# Minibinder substitutions against a Bacillaceae RNA 2',3'-cyclic phosphodiesterase

The target is RNA 2',3'-cyclic phosphodiesterase from Bacillaceae.

Target sequence: MTVKQQTHYFIGIKVPDEMITEIEKRQKGLITQFPFQRWVHPLDYHITLAFLGGIPIEKLRALQQLLEENIKGSSDFLLHINHLGVFGNHEKPRIFWAGLEEDMQLNKLRDKVYEICLSLEFTIDSRPFHPHITLARKWEGDKSFSPNLLDNNSFTINPSNMKVDSIQLFQTHLNQEPKYEVITSYTFADNH

Starting binder: KMSKEEVKAEVEMFEDYAEENLPEEDSEDPDVLISAAKTKHIYEQMKKDLLEENDLTEEDVPF

Computed backbone of the complex, before any changes:
Amino acid sequence: MTVKQQTHYFIGIKVPDEMITEIEKRQKGLITQFPFQRWVHPLDYHITLAFLGGIPIEKLRALQQLLEENIKGSSDFLLHINHLGVFGNHEKPRIFWAGLEEDMQLNKLRDKVYEICLSLEFTIDSRPFHPHITLARKWEGDKSFSPNLLDNNSFTINPSNMKVDSIQLFQTHLNQEPKYEVITSYTFADNH
Amino acid sequence: KMSKEEVKAEVEMFEDYAEENLPEEDSEDPDVLISAAKTKHIYEQMKKDLLEENDLTEEDVPF
Repeated sequence: MTVKQQTHYFIGIKVPDEMITEIEKRQKGLITQFPFQRWVHPLDYHITLAFLGGIPIEKLRALQQLLEENIKGSSDFLLHINHLGVFGNHEKPRIFWAGLEEDMQLNKLRDKVYEICLSLEFTIDSRPFHPHITLARKWEGDKSFSPNLLDNNSFTINPSNMKVDSIQLFQTHLNQEPKYEVITSYTFADNH
Repeated sequence: KMSKEEVKAEVEMFEDYAEENLPEEDSEDPDVLISAAKTKHIYEQMKKDLLEENDLTEEDVPF
């Protein structure tokens, strides 16, 4: 009996190419001070809106249609990338990330994505939304993580503003690097 | 047929997602704690299902 390989999808915002270069430059300075096991490939930088997991083909088609119909006509906006943070155990954090200034339009966009996902009966993460750009995973430092490492390393890039004018459906390819393939981009622009 | 290495990579992805978007430790808001517990349960069940589908146990995928 053959078990089919699972392919996983998520909806997110790809970091634009011009900003990838600036984040990568800053990340190189961070790697020596933050001994994390796995650093994210620059072409994989993104903001996750919804993790979807494996999707049957009929459900995937329905998702793509609803995204196409409901994302068009949204207003574009700017995000400001302005700090660093961690998630997970405070002594050995699992996730190291670049943080965003709070933005109500991003929250509304995520709410719209969640409404679509729930209408199709996806099982989705019910935790509060904390948007971020993951830089690295799994602390491996000999000493426990200290919050002072964050205070001593302001995250300043120029430009620090990221225009959001689309969202993407991504497919994860765990055997590749970069691992996230953009399947479809849903542009906010009204193409009337 | 997934290889043991492919299963390990997928389990690692599930555990990464379980840790993404976590509330701060020591939240006193019961709704935040309940939501975090539901999420952990979902990812643990996905891990168990994947291991069973491939005739593996948790010993085969140490973190």

All structures and effects on binding described here are computed, not measured.

## Helix 1 and its neighbors

Trial 1 makes the binder substitutions E10K and A36I, and predicted binding stays about the same. Lys10 still rests against the target's His8 and Leu174 but lacks the glutamate's hydrogen bond to His8. Ile36 makes fuller contact with target Arg127 than alanine does, while binder Ala9 leaves target Leu174. These changes may offset one another. The starting design remains the template, the best design so far.

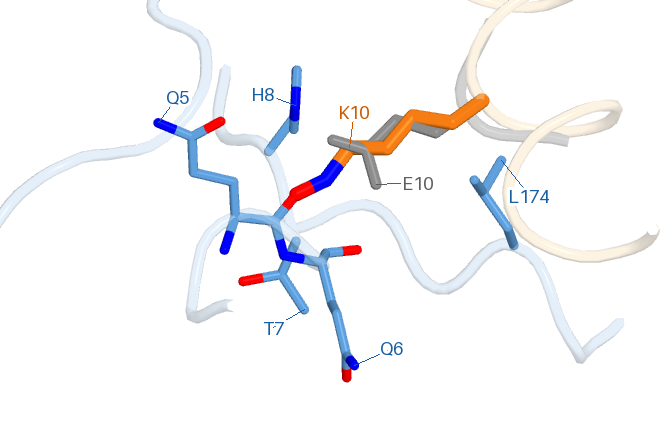
E10K near target His8 and Leu174, with the old side chain gray, the new one orange and target residues blue. In every panel, a dashed line is a polar contact in that particular model; some don't hold up in repeat predictions, and the text doesn't count them.

Trial 2, E12Q with E19D, is predicted to strengthen binding. Gln12 stays against target Arg38 but gives up the salt bridge. The shorter Asp19 keeps contact with target Arg94, pairs with its positive charge and also touches target Ile95. Binder Asp16 loses its own bridge to Arg94, while the binder's loop gains contacts, including Leu22 with target Phe87 and Gly88. A better-seated loop may help, though neither substitution is tested alone. This variant becomes the template.

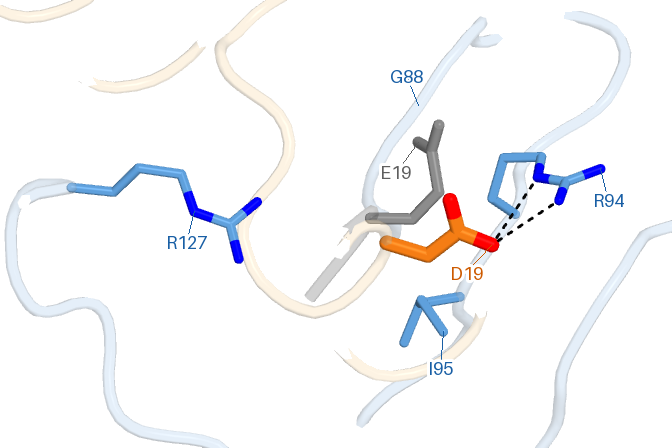
E19D with target Gly88, Arg94, Ile95 and Arg127.

In trial 3, E15L and D19E, computed binding goes down. Leu15 cannot form the glutamate's salt bridge to target Lys138 and finds no lasting partner. Glu19 keeps the aspartate's contacts, but binder Leu22, Ser35 and Ile42 lose theirs with target Phe87, Ser126 and Thr123, respectively. New contacts from binder Met13 and Tyr17 apparently do not compensate, and the template stands.

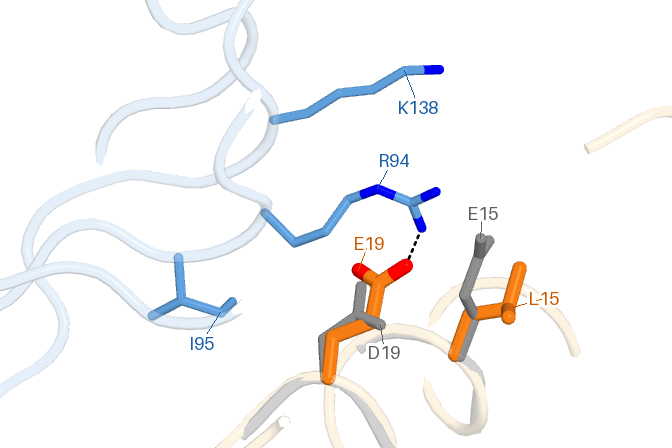
D19E and E15L with target Arg94, Ile95 and Lys138.

Trial 4 pairs A9V with E20R and is strongly disfavored by the calculation, which cannot place the binder reliably. In the template, Ala9 lies against target Leu174, and Glu20 hydrogen-bonds to target His132 and Thr134 and forms a salt bridge with Arg137. Reversing the charge beside that arginine is a plausible cause, although the bulkier valine may contribute. Both are dropped.

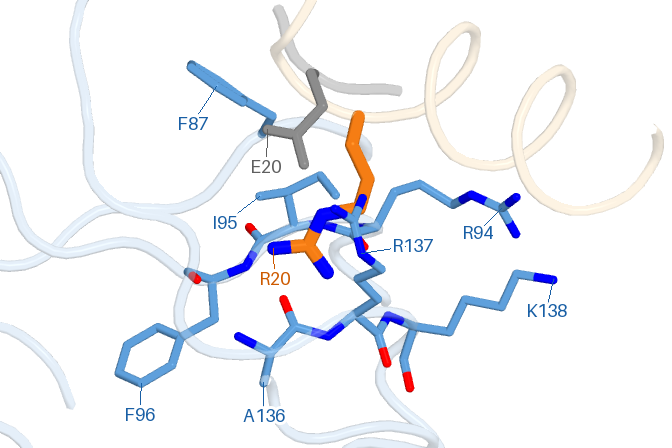
E20R laid onto the template's pose, near target Arg94, Ile95, Arg137 and Lys138.

## The two helices and the connecting loop

With A9G and A36E in trial 5, predicted binding is weaker. Gly9 only grazes target Leu174, and glycine tends to destabilize helices. Glu36 gains a salt bridge to target Arg127, but binder Asn21 loses its contact and backbone hydrogen bond with that arginine. The new acid may draw Arg127 away from the binder's loop. The template is unchanged.

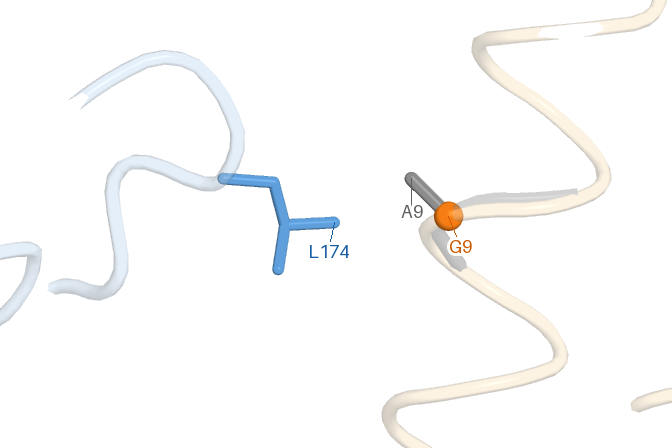
A9G beside target Leu174.

Trial 6 combines E15L with L22F, and the predicted effect is negative. Leu15 again forfeits the bridge to target Lys138. Whereas Leu22 nestles among target Phe87, Gly88 and Arg94, Phe22 lies against Arg127. Hydrogen bonds from binder Asn21 to the backbone of target Pro128 and from binder Thr39 to target Asp125 disappear. The ring may fit the leucine's site poorly, but its effect cannot be separated from that of E15L. Neither is kept.

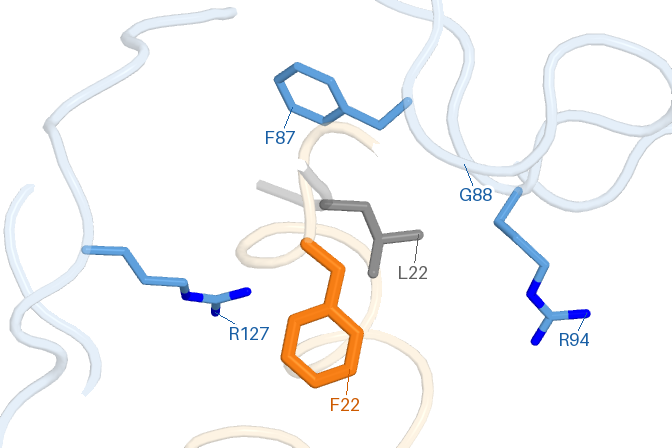
L22F with target Phe87, Gly88, Arg94 and Arg127.

Q12W and S35W, in trial 7, are predicted to weaken binding greatly, leaving no dependable model of the complex. The template's Gln12 touches target Arg38, and its Ser35 sits against target Ser126 and Arg127. Either polar site may lack room for a tryptophan. The variant is discarded.

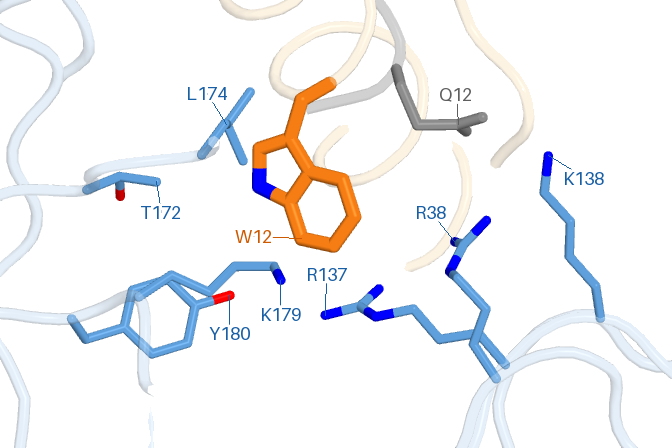
Q12W near target Arg38, Arg137, Thr172 and Leu174.

Trial 8 introduces E6D and T39S, with little change in computed binding. Asp6 brushes target Val3 and Asn175, where the glutamate has no regular partner. Ser39 preserves the threonine's hydrogen bonds to target Asp125 and Arg127, suggesting that the methyl group is dispensable. Small gains and losses appear elsewhere, and the template stays.

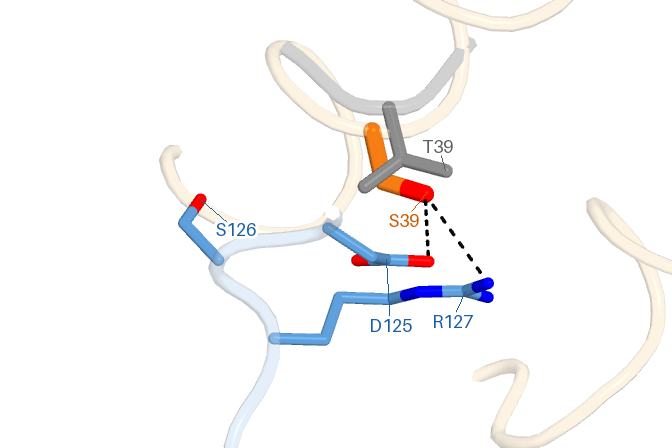
T39S with target Asp125, Ser126 and Arg127.

## Around target Phe51 and Arg127

Trial 9, E15Q with Y17Q, is favored by the calculation. Gln15 trades the salt bridge with target Lys138 for a glancing contact with target Arg94. Gln17 retains the tyrosine's contact with target Phe51 and its backbone hydrogen bond to target Arg127. These contacts do not explain the gain. They do suggest that position 17 needs no ring, and that the lost bridge alone may not account for the E15L results. Both substitutions enter the template.

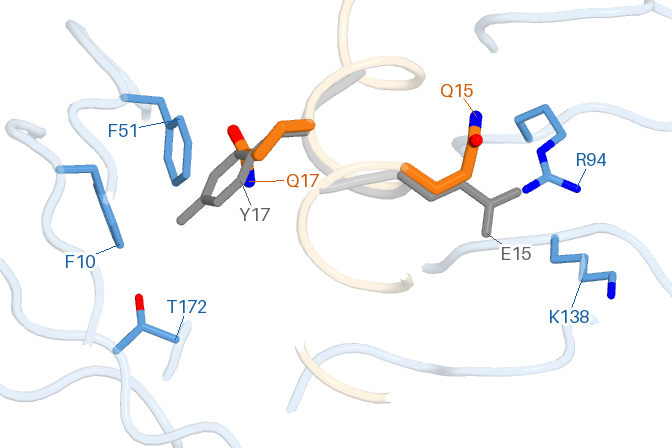
Y17Q and E15Q with target Phe51, Arg94 and Lys138.

Computed binding goes down in trial 10, which makes S35D and F63E. Ser35 fits against target Ser126 and Arg127, whereas Asp35 only skims Arg127 and Pro128. At the binder's C-terminus, Glu63 gains salt bridges to target Arg94 and Lys138. However, binder Asn21 and Glu25 lose their hydrogen bonds to the target's Pro128 backbone and Asn89, respectively. A disturbed loop may cost more than the new charge pairs return. The template is retained.

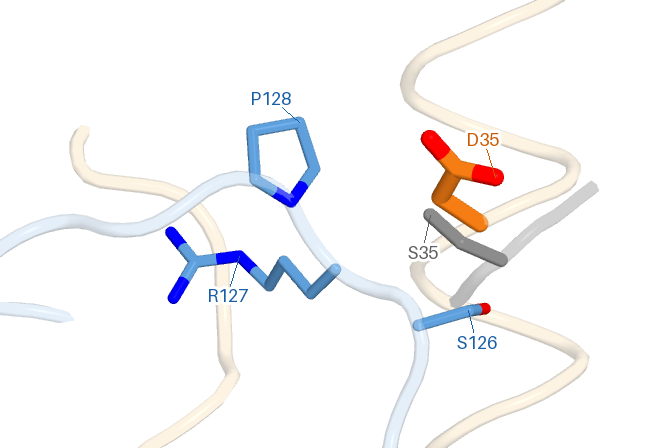
S35D with target Ser126, Arg127 and Pro128.

For trial 11, Q17S and K38F, predicted binding is much weaker. Ser17 loses the glutamine's contacts with target Phe51 and Arg127, and Phe38 loses the lysine's faint contact with target Ser126. The binder shifts, breaking the backbone hydrogen bonds from its Ala18 and Asn21 to target Arg127. Serine may be too short to reach Phe51 and steady helix 1, though Phe38 could share the responsibility. Neither is carried forward.

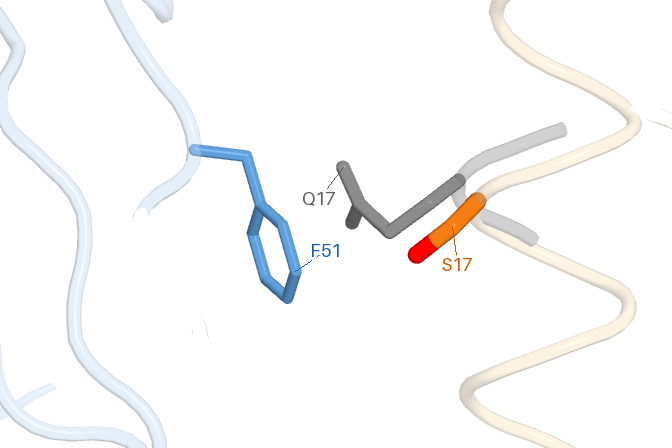
Q17S beside target Phe51.

Trial 12 makes D19I and N21S, and the predicted effect is strongly negative, with the binder's position left uncertain. Isoleucine cannot replace Asp19's salt bridge to target Arg94. In the template, Asn21 hydrogen-bonds to target Arg127, His130 and the Pro128 backbone, a network that the shorter serine may be unable to span. Either loss could matter, and the template stands.

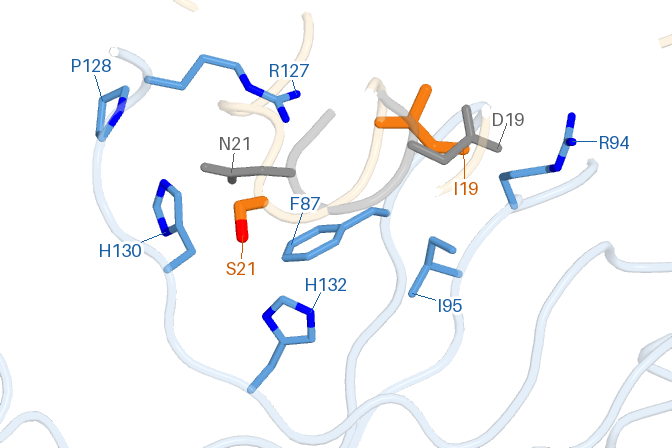
N21S and D19I with target Arg94, Ile95, Arg127, Pro128 and His130.

In trial 13, E28T and T39A, computed binding goes up. Neither residue at loop position 28 holds a contact with the target. Ala39 stays against target Arg127 but gives up the threonine's hydrogen bond to target Asp125. Binder Tyr43 now bonds to that aspartate, and binder Phe14 reaches target Phe51. The small, helix-favoring alanine may let the helices settle better, although Thr28 could act indirectly. This variant becomes the template.

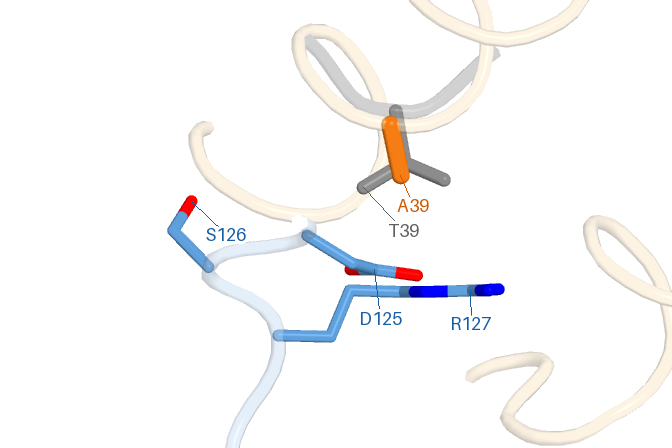
T39A with target Asp125, Ser126 and Arg127.

Trial 14, Q17N with N21H, is disfavored by the calculation. Asn17 keeps the glutamine's contacts. His21 still touches target Arg127 but loses the asparagine's hydrogen bonds to Arg127, Pro128 and His130. Binder Tyr43 also lies less closely against target Asp125. The lost hydrogen bonds are the likeliest explanation, and both substitutions are set aside.

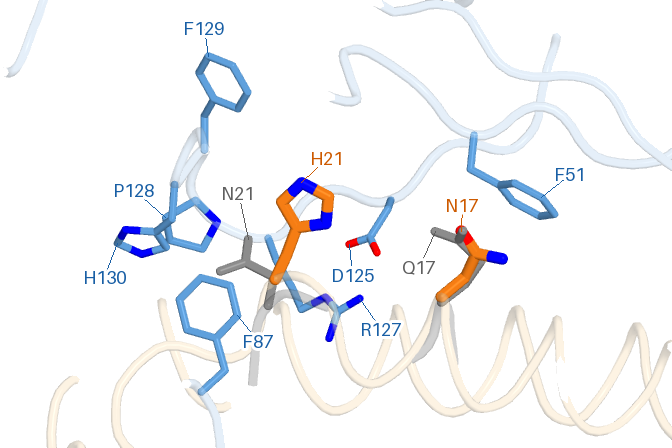
N21H and Q17N with target Phe51, Arg127, Pro128 and His130.

## The edges of the interface

I42R and Q45K, in trial 15, leave predicted binding essentially level. Ile42 touches target Thr123, and the longer Arg42 adds a hydrogen bond to its backbone and a contact with target Ile124. Position 45 stays clear of the target. Binder Tyr43 loses some contact with target Asp125, which may cancel the gain. The template does not change.

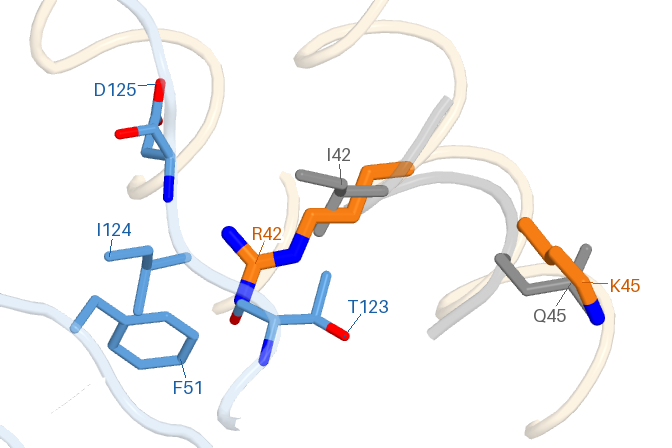
I42R and Q45K with target Thr123, Ile124 and Asp125.

Trial 16 makes F14Y and L22Y and is predicted to weaken binding. Tyr14 stays against target Phe51 and exchanges the phenylalanine's snug contact with target His8 for a hydrogen bond. Tyr22 keeps target Gly88 and reaches Phe87 but leaves Arg94, while binder Glu25 detaches from target Asn89. As with L22F, a ring here may unsettle the loop, though neither trial isolates it. The variant is dropped.

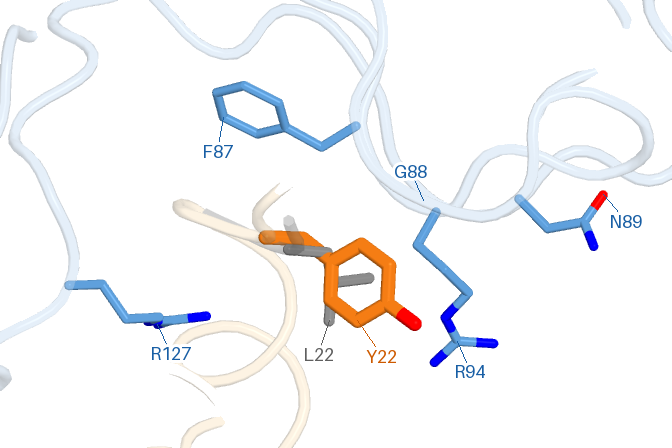
L22Y with target Phe87, Gly88, Asn89 and Arg94.

Trial 17 pairs I42R with E53A, and the predicted effect is neutral. Arg42 again bonds to the backbone of target Thr123 and touches target Ile124, while position 53 makes no lasting contact. Binder Tyr43 again loosens against target Asp125, and binder Met2 leaves target Gln6. The arginine's extra contacts seem to bring no net benefit, so the template stays.

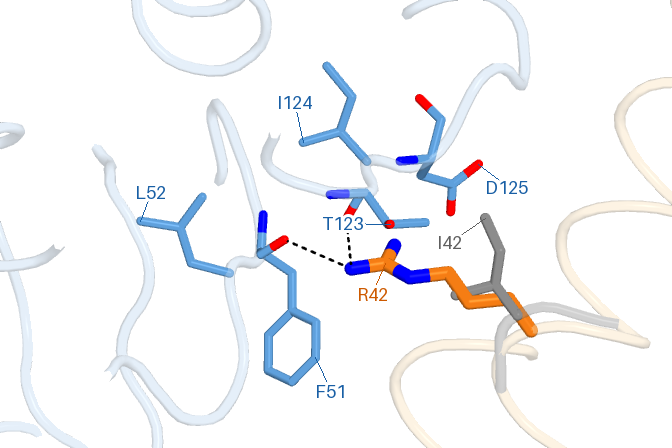
I42R with target Thr123, Ile124 and Asp125.

## The interface as a whole

The best design comes from trial 13 and carries E12Q, E15Q, Y17Q, E19D, E28T and T39A. Its interface is modelled with confidence, and its predicted binding is much stronger than that of the starting design.

Final binder: KMSKEEVKAEVQMFQDQADENLPEEDSTDPDVLISAAKAKHIYEQMKKDLLEENDLTEEDVPF

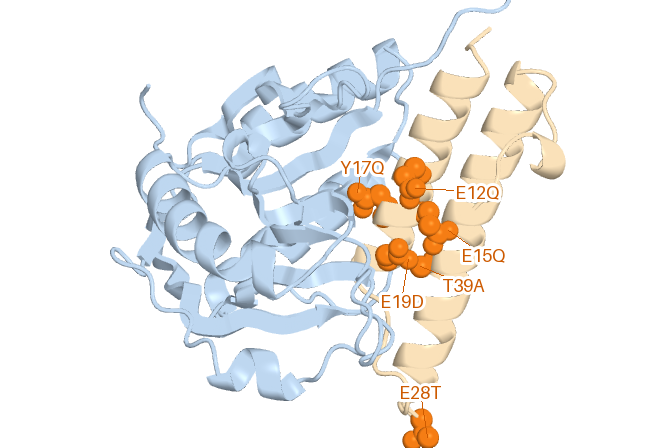
The final complex, with the target pale blue, the binder pale orange and the side chains that differ from the start as orange spheres.

Because every trial changes two residues, preferences at single positions are inferences. The predictions favor acids on helix 1 that face the target's arginines: Asp16 with Arg38 and Arg137, Asp19 with Arg94, and Glu20 with Arg137, His132 and Thr134. Neutral glutamine serves at binder positions 12 and 15. In the binder's loop, they favor Asn21 for its hydrogen bonds to target Arg127, Pro128 and His130, Leu22 against target Gly88 and Arg94, and Glu25 at target Asn89.

The best model covers target Leu174, His8 and Phe51 with binder Ala9, Met13, Phe14 and Met46, and Gln17 is long enough to reach Phe51 too. On helix 2, small residues at 35 and 39 suit target Arg127, while Tyr43 bonds to target Asp125. Position 42 accepts isoleucine or arginine.

The calculation disfavors variants that remove the acid at 19 or 20, replace Asn21, or shorten position 17 to serine or asparagine. It also disfavors those with leucine at 15, a ring at 22, or tryptophans at 12 and 35. New salt bridges bring no predicted gain when they come with lost hydrogen bonds in the binder's loop.